Student: What is the target?

Tutor: Thiamine phosphate synthase from Aquirufa, an enzyme of vitamin B1 synthesis. The sequence may cover just one domain.

Student: Here is the target sequence: MRKEMLGGIYLILDITMDKVELLNKLNEIIQEEIAAVQIWDNFQLDDTKLELIQEIIQMCHQNGIPVLINNQWELLGLTQLDGVHWDKIPADIQKIQQACSQDILWGITSNNDLSVVQEAKKNGFDYISFCSMFPSSTANSCDLVRFDVVQAASEMTSIPIYLAGGIKPENLDLLNELPYTGIALVSGIMSSDQPREAIKKYQLNIKK

And the starting 78-residue minibinder: MRRRRGYSPEQEEKLILLLSWAQLSIANILKDAKSEEEYEELVEIQLRFLRKMLRKVFSEEEAEELFREFKEEVERAR

In silico complex, binder last:
Amino acid sequence: MRKEMLGGIYLILDITMDKVELLNKLNEIIQEEIAAVQIWDNFQLDDTKLELIQEIIQMCHQNGIPVLINNQWELLGLTQLDGVHWDKIPADIQKIQQACSQDILWGITSNNDLSVVQEAKKNGFDYISFCSMFPSSTANSCDLVRFDVVQAASEMTSIPIYLAGGIKPENLDLLNELPYTGIALVSGIMSSDQPREAIKKYQLNIKK
Amino acid sequence: MRRRRGYSPEQEEKLILLLSWAQLSIANILKDAKSEEEYEELVEIQLRFLRKMLRKVFSEEEAEELFREFKEEVERAR
């Protein structure tokens, strides 16, 4: 049975973070309404990481939250992951999709190139994420996504849209005119000593 | 663009964000636009969004002044 992404907060996890800290914070956060969790592919797979991934999945599934892997689709065969988020759609995406359960969620990062939106539509992707909406101190933000590109994408397709990059509770209302289903976050919640309060601040500022 | 005396810390932070956003957005358009006409069209769209966002942060009078100053800077640079 395919898990559904409810919109709102899409949390991206850096699993190179201290394991005890990560799991404690995740346990607080999954008590809130979370669209999905994505495991960022900045790690080297070993038995310890695989065990951590499986524990993250178990925690999230107990709360009805889908868990996706960034890029490393082969992990679908070793785990109960619910989907894959691609930074770039691979040339053989249709072969990959044919090798996978029809229950798998497919997501893609987009930028100012609307051909990415067309590829997502052609291949039946479940959501599109636009990154980056605002400049960020943790990344070079020279490749900002234009707001009119997000609007054009929403006119081309009904695929749900997530916004990412430089988003904070205090600037989120600046995005209210854009047609988004949710926002994707890496550090704004998981870096907080009070992650549940941090997520509530974002939730209060998300448009309906 | 210059910070205005009397802005709250939140207003100052948002102003810096919005000016950085606008400057970087226009720089990206200059890099990627295929013609002078496309550049001008896309920049006008970004200026429209900047104006709207400034009005959410500042009074109408102050937002219009900040927008005018930024627009003049963009026009001088081109």

What is the site like?

Tutor: All structures and outcomes here are computed, not measured. The target presents hydrophobic F134, P135, L144, F147 and L174 among charged D143, R146, D148, D173 and E177, and two binder helices lie against them. Each mutant is compared with the parent, the best design so far.

Student: Is the binder improved by Q46E?

Tutor: It appears not; predicted binding is far worse. Q46, on binder helix 2, rests against target R146 and hydrogen-bonds to target D148. Glutamate cannot donate that bond and would put one acid beside another, which may explain why the mutant has no reliable pose.

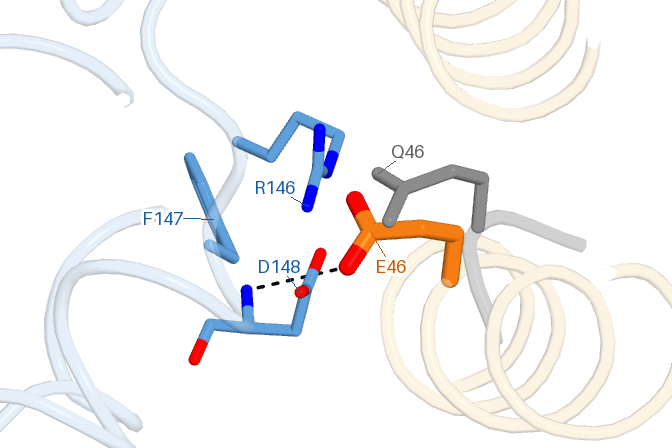
Q46E near target R146, F147 and D148, with the old side chain gray, the new one orange and target residues blue. Dashes in these pictures mark polar contacts in a single prediction; only those that persist from model to model count as bonds in the text.

Student: Does binding get worse or better with E13L+L17I?

Tutor: Much worse, most likely. On binder helix 1, E13 has no lasting contact, while L17 lies against target F134 and N171. The mutant's placement is uncertain. Isoleucine branches near the backbone and may fit leucine's space poorly, but either edit could be responsible.

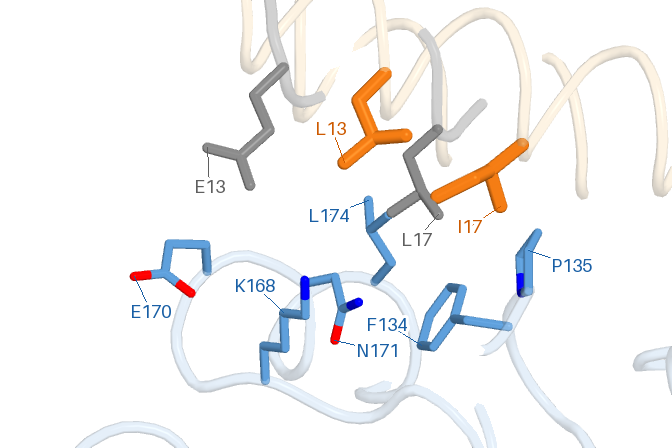
E13L+L17I near target F134, K168, E170 and N171.

Student: Does L18F bring stronger binding than the parent's?

Tutor: No, predicted binding roughly matches it. However, L18 on binder helix 1 touches target L174, whereas F18 meets target G77 and L78 in a different pose. That does not show that the original site accepts a ring.

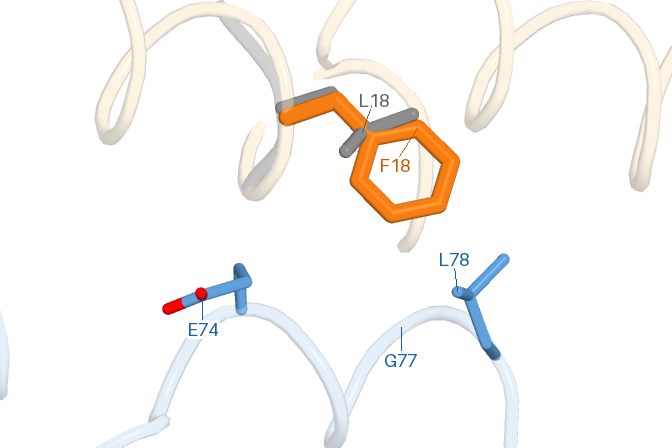
L18F near target E74, G77 and L78, with the old binder laid onto the new pose.

Student: Claim: N28S is a better binder than the parent. Agree or disagree?

Tutor: Disagree; it is predicted to bind worse. N28, on binder helix 1, sits against target D143. Serine is also polar but may be too short to reach that loop, and no dependable pose emerges.

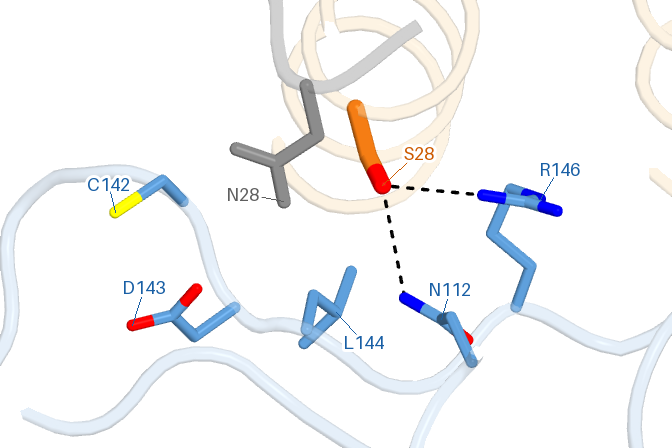
N28S near target D143, L144 and R146.

Student: Does L42I disrupt association with the target?

Tutor: Yes, modelled association weakens. Both side chains pack against target R146 from binder helix 2, so the contacts do not explain the loss.

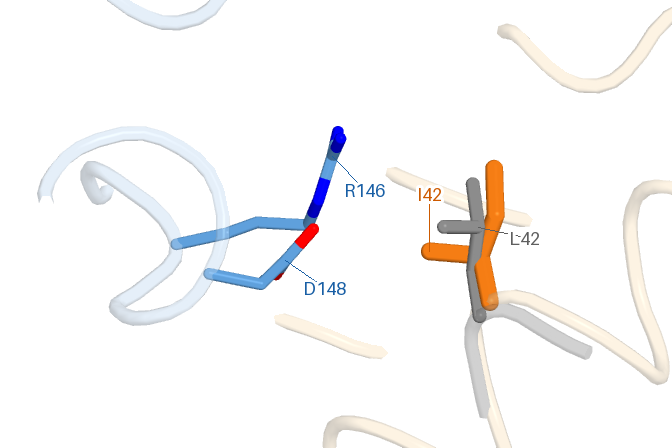
L42I near target R146 and D148.

Student: Is the binder improved by F49Y?

Tutor: It appears so; predicted binding is better. F49, on binder helix 2, touches target F147, D148 and Q151, while Y49 keeps only F147. A hydroxyl could suit these polar surroundings, but no new bond accounts for the gain. This mutant becomes the parent.

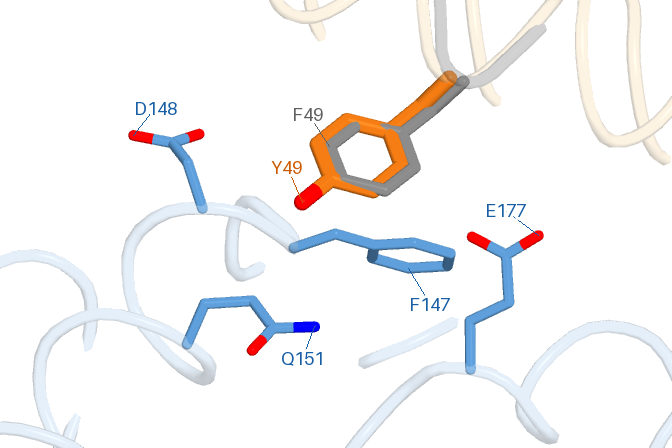
F49Y near target F147, D148 and Q151.

Student: On this parent, does Q46E make binding worse or better?

Tutor: Far worse, most likely. This time there is a pose to inspect. Binder E46 still lies against target R146, but its hydrogen bond goes to the backbone of target D148, and the two carboxylates sit close together. Their repulsion plausibly outweighs any attraction to the arginine.

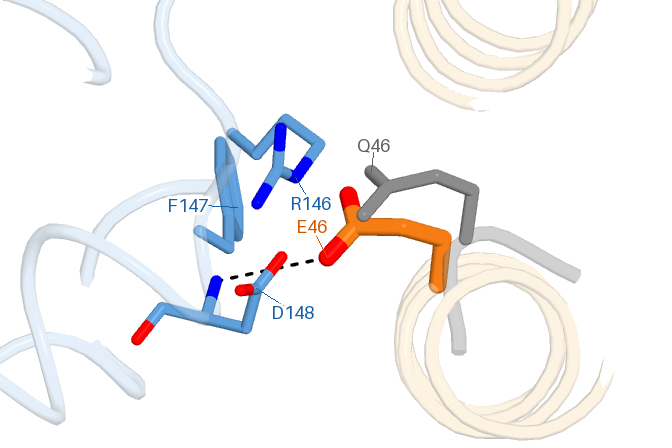
Q46E near target R146, F147 and D148.

Student: Does L17A+I45R strengthen binding?

Tutor: No, predicted binding weakens greatly. Alanine removes most of the binder side chain that covers target F134 and N171. Arginine replaces I45, which leans on target D148 from binder helix 2. It might pair with that acid, but would also approach positive target R146. With no settled pose, neither edit can be singled out.

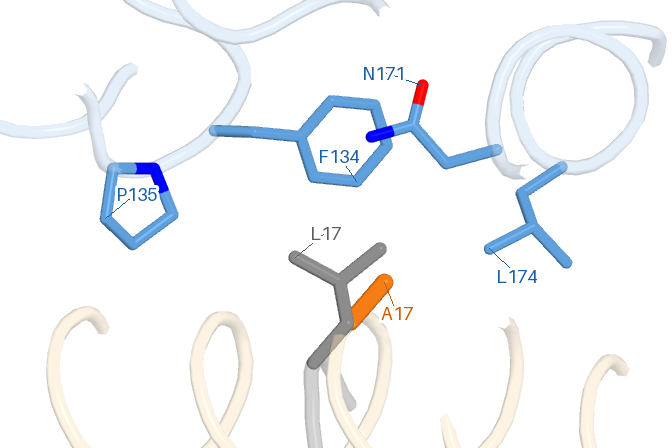
L17A, from L17A+I45R, near target F134, P135 and N171.

Student: Claim: W21K+I29R binds better than the parent. Do you agree?

Tutor: I disagree; it is expected to bind far worse. On binder helix 1, W21 covers target F134, P135 and F147, and I29 touches target R146. The mutant cannot be placed reliably. Lysine in a hydrophobic patch and arginine facing arginine are both plausible causes.

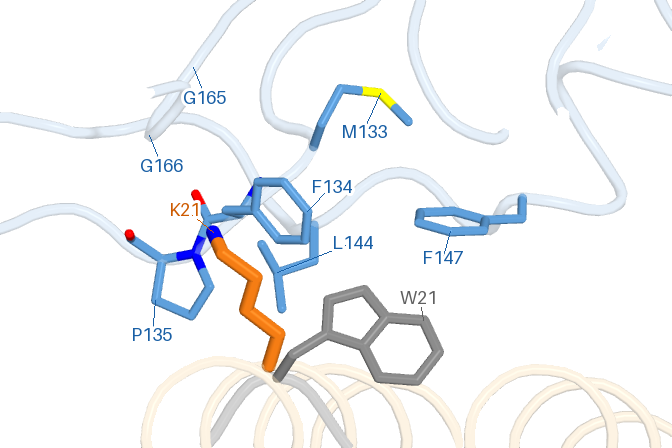
W21K, from W21K+I29R, near target F134, P135 and F147, with the mutant laid onto the earlier design's pose.

Student: Does L18V+L42Y disrupt association?

Tutor: Yes, severely, by prediction. In this parent, binder L18 only grazes target L174, and binder L42 rests on target R146. Valine shortens the first side chain and tyrosine may crowd the second site, but the pose is too uncertain to tell which matters.

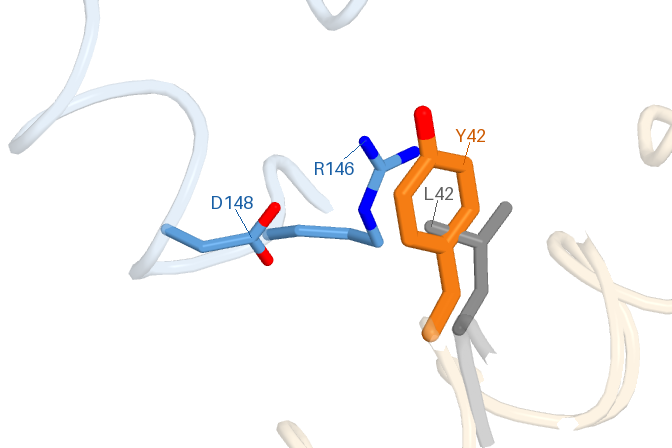
L42Y, from L18V+L42Y, near target R146 and D148.

Student: Is the binder improved by Q46H+K56N?

Tutor: It appears not; computed binding is much worse, with no trustworthy pose. Histidine may not reproduce binder Q46's hydrogen bond to target D148. Asparagine removes the charge of K56, on binder helix 2, which lightly brushes target D173, L174, N176 and E177. Both changes could contribute.

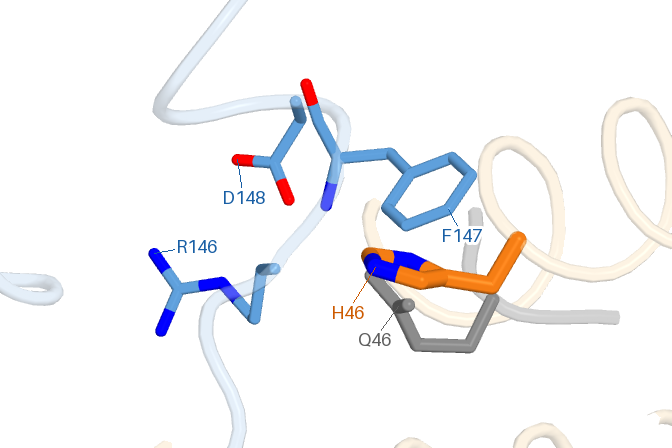
Q46H, from Q46H+K56N, near target R146, F147 and D148.

Student: Does binding get worse or better with K14R?

Tutor: Better, most likely. K14, on binder helix 1, forms a salt bridge with target D173 in the starting design, but in this parent it hardly reaches D173 or target E170. R14 makes the bridge, probably helped by its longer reach and broad charged group. K14R is carried forward.

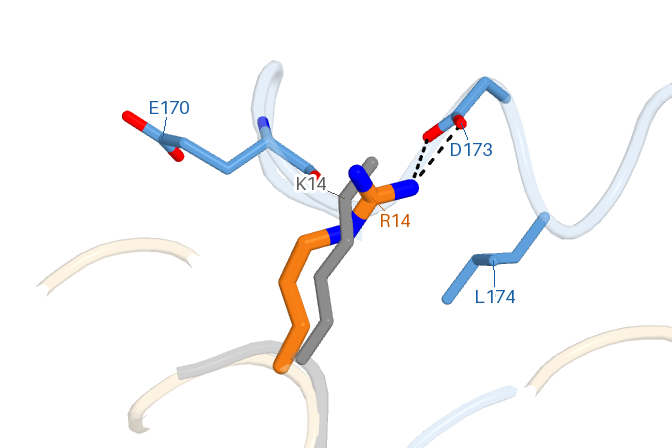
K14R near target E170, D173 and L174.

Student: Does E13Y+S20E bring stronger binding?

Tutor: Yes, stronger binding is predicted. On binder helix 1, E13 only skims target K168, and S20 scarcely meets target P135. Now Y13 lies against target E170 and hydrogen-bonds to target N171, while E20 packs against P135. Both larger side chains seem to extend the interface, though their contributions cannot be separated. The parent takes both edits.

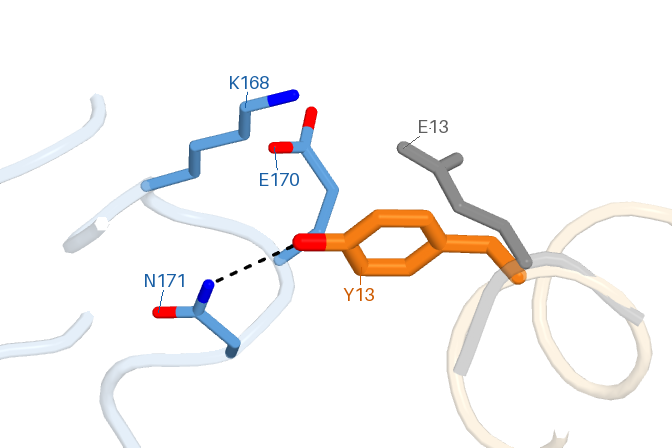
E13Y, from E13Y+S20E, near target K168, E170 and N171.

Student: Claim: L17Y is a better binder. Agree or disagree?

Tutor: Disagree; it is predicted to bind far worse. Binder L17 fits against target F134 and N171, and tyrosine leaves no convincing pose. This single edit shows that the position matters. Together with the isoleucine and alanine mutants, each of which has a second edit, it suggests a space shaped for leucine.

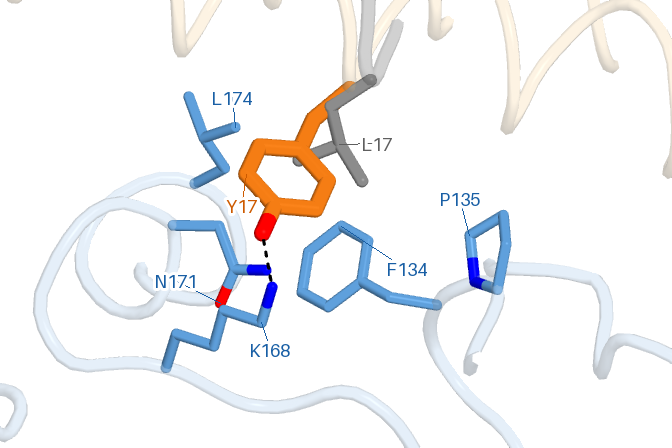
L17Y near target F134, P135 and N171.

Student: Does P9K+Q46E disrupt association?

Tutor: Yes, it is expected to weaken. Position 9, on binder helix 1, has no persistent contact as either residue. Binder E46 bonds to the backbone of target F147 and D148, again with its charge near D148. Binder L42 and I45 lose their contacts with target R146 and D148, respectively, although binder D32 is no longer close to the like charge of target D143. Given its earlier results, Q46E is the likelier cause.

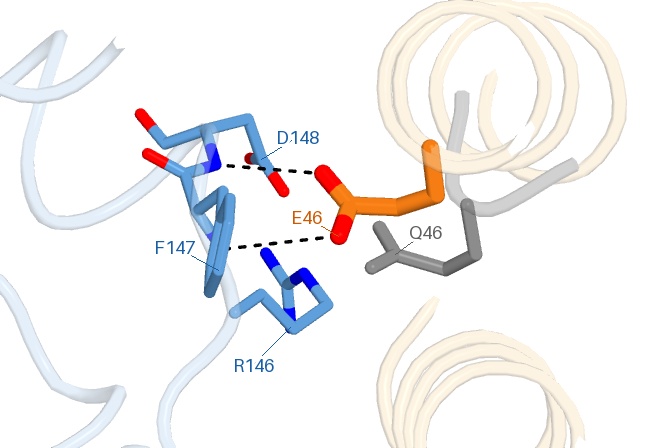
Q46E, from P9K+Q46E, near target R146, F147 and D148.

Student: Is the binder improved by going back with Y49F?

Tutor: It appears not; predicted binding is about the same. Either ring lies against target F147 and D148, and binder R14 gains a hydrogen bond to the backbone of target E170. The hydroxyl's earlier advantage therefore seems to depend on the rest of the binder. The parent keeps Y49.

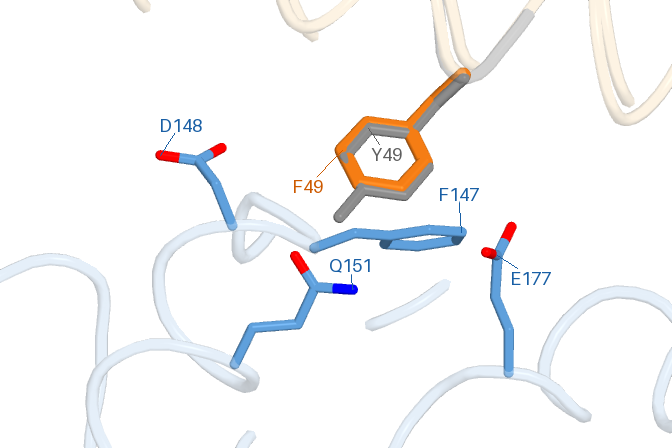
Y49F near target F147, D148 and Q151.

Student: Does binding get worse or better with D32N+L42G?

Tutor: Most likely neither. On binder helix 1, N32 replaces a like-charge pairing with a hydrogen bond to target D143, and N28 gains bonds to D143 and the backbone of target L144. Meanwhile, binder G42 keeps only faint contact with target R146, and binder Q46 stops packing against it. Gains and losses may cancel, but neither edit is tested alone. The parent stays.

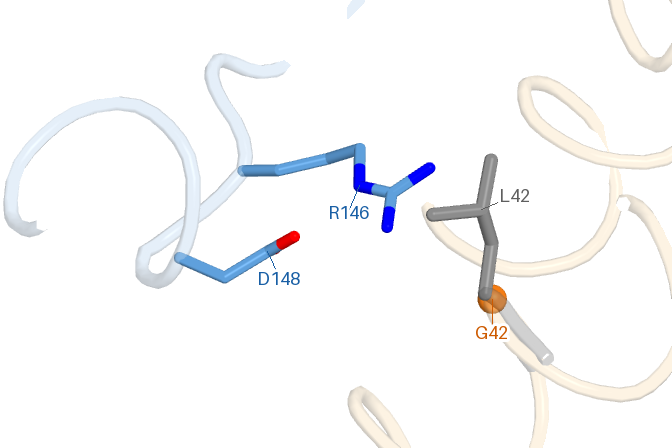
L42G, from D32N+L42G, near target R146 and D148.

Student: Does I45Y+K56N bring stronger binding?

Tutor: No, predicted binding weakens sharply. Binder Y45 touches target D148 as I45 does, but binder Q46 loses its hydrogen bond there. In this parent, binder K56 bonds to the backbone of target D173 and rests on target L174; the shorter N56 holds neither. Binder N28 gains a bond to the backbone of target C142, and binder D32 is no longer near target D143, but these apparently do not compensate. Either edit could be to blame.

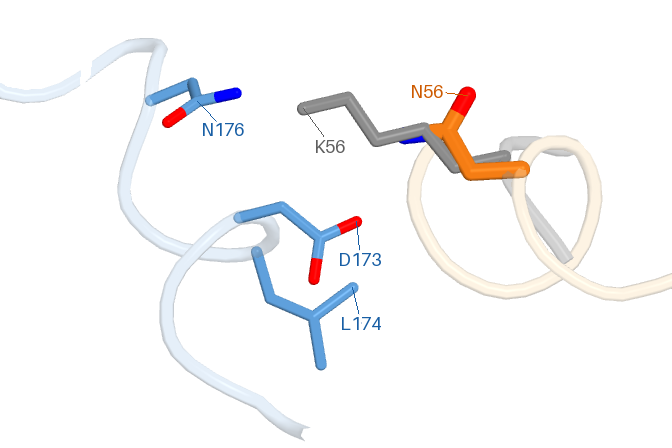
K56N, from I45Y+K56N, near target D173, L174 and N176.

Student: Which design is best overall?

Tutor: The one carrying E13Y+K14R+S20E+F49Y. It is predicted to bind far better than the start, with a confidently modelled interface.

Its sequence is: MRRRRGYSPEQEYRLILLLEWAQLSIANILKDAKSEEEYEELVEIQLRYLRKMLRKVFSEEEAEELFREFKEEVERAR

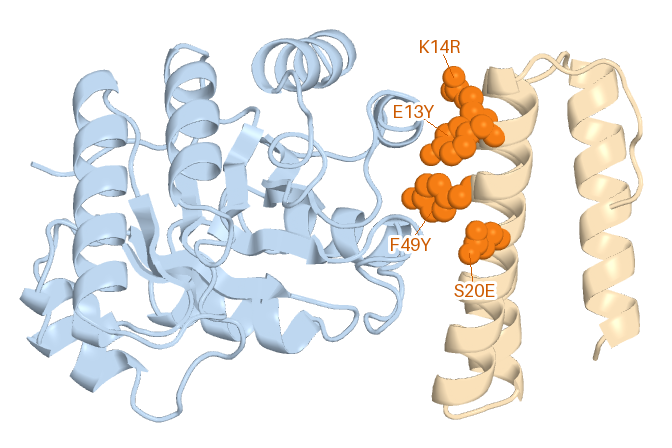
The final complex, with the target pale blue, the binder pale orange and side chains that differ from the start as orange spheres.

Student: What does this target want from a binder?

Tutor: The predictions favor a hydrophobic center: binder L17, L18, W21, L24 and M53 over target F134, P135, L144, F147 and L174. An aromatic ring at binder position 49 also meets F147, with tyrosine and phenylalanine about equal in the final design.

Around that center, they favor binder R14 for target D173, and neutral binder Q46 to hydrogen-bond with target D148. Binder N28 lies against target D143, and binder L42, preferred to isoleucine, against target R146. Binder Y13 and E20 help as a pair, reaching target E170, N171 and P135. Binder K31 and K52 form salt bridges with target D143 and E177, though neither is tested.

The clearest things to avoid in the binder are glutamate at 46, tyrosine at 17 and serine at 28. Replacing W21, I29, I45 or K56 also looks risky, but that evidence comes only from paired edits.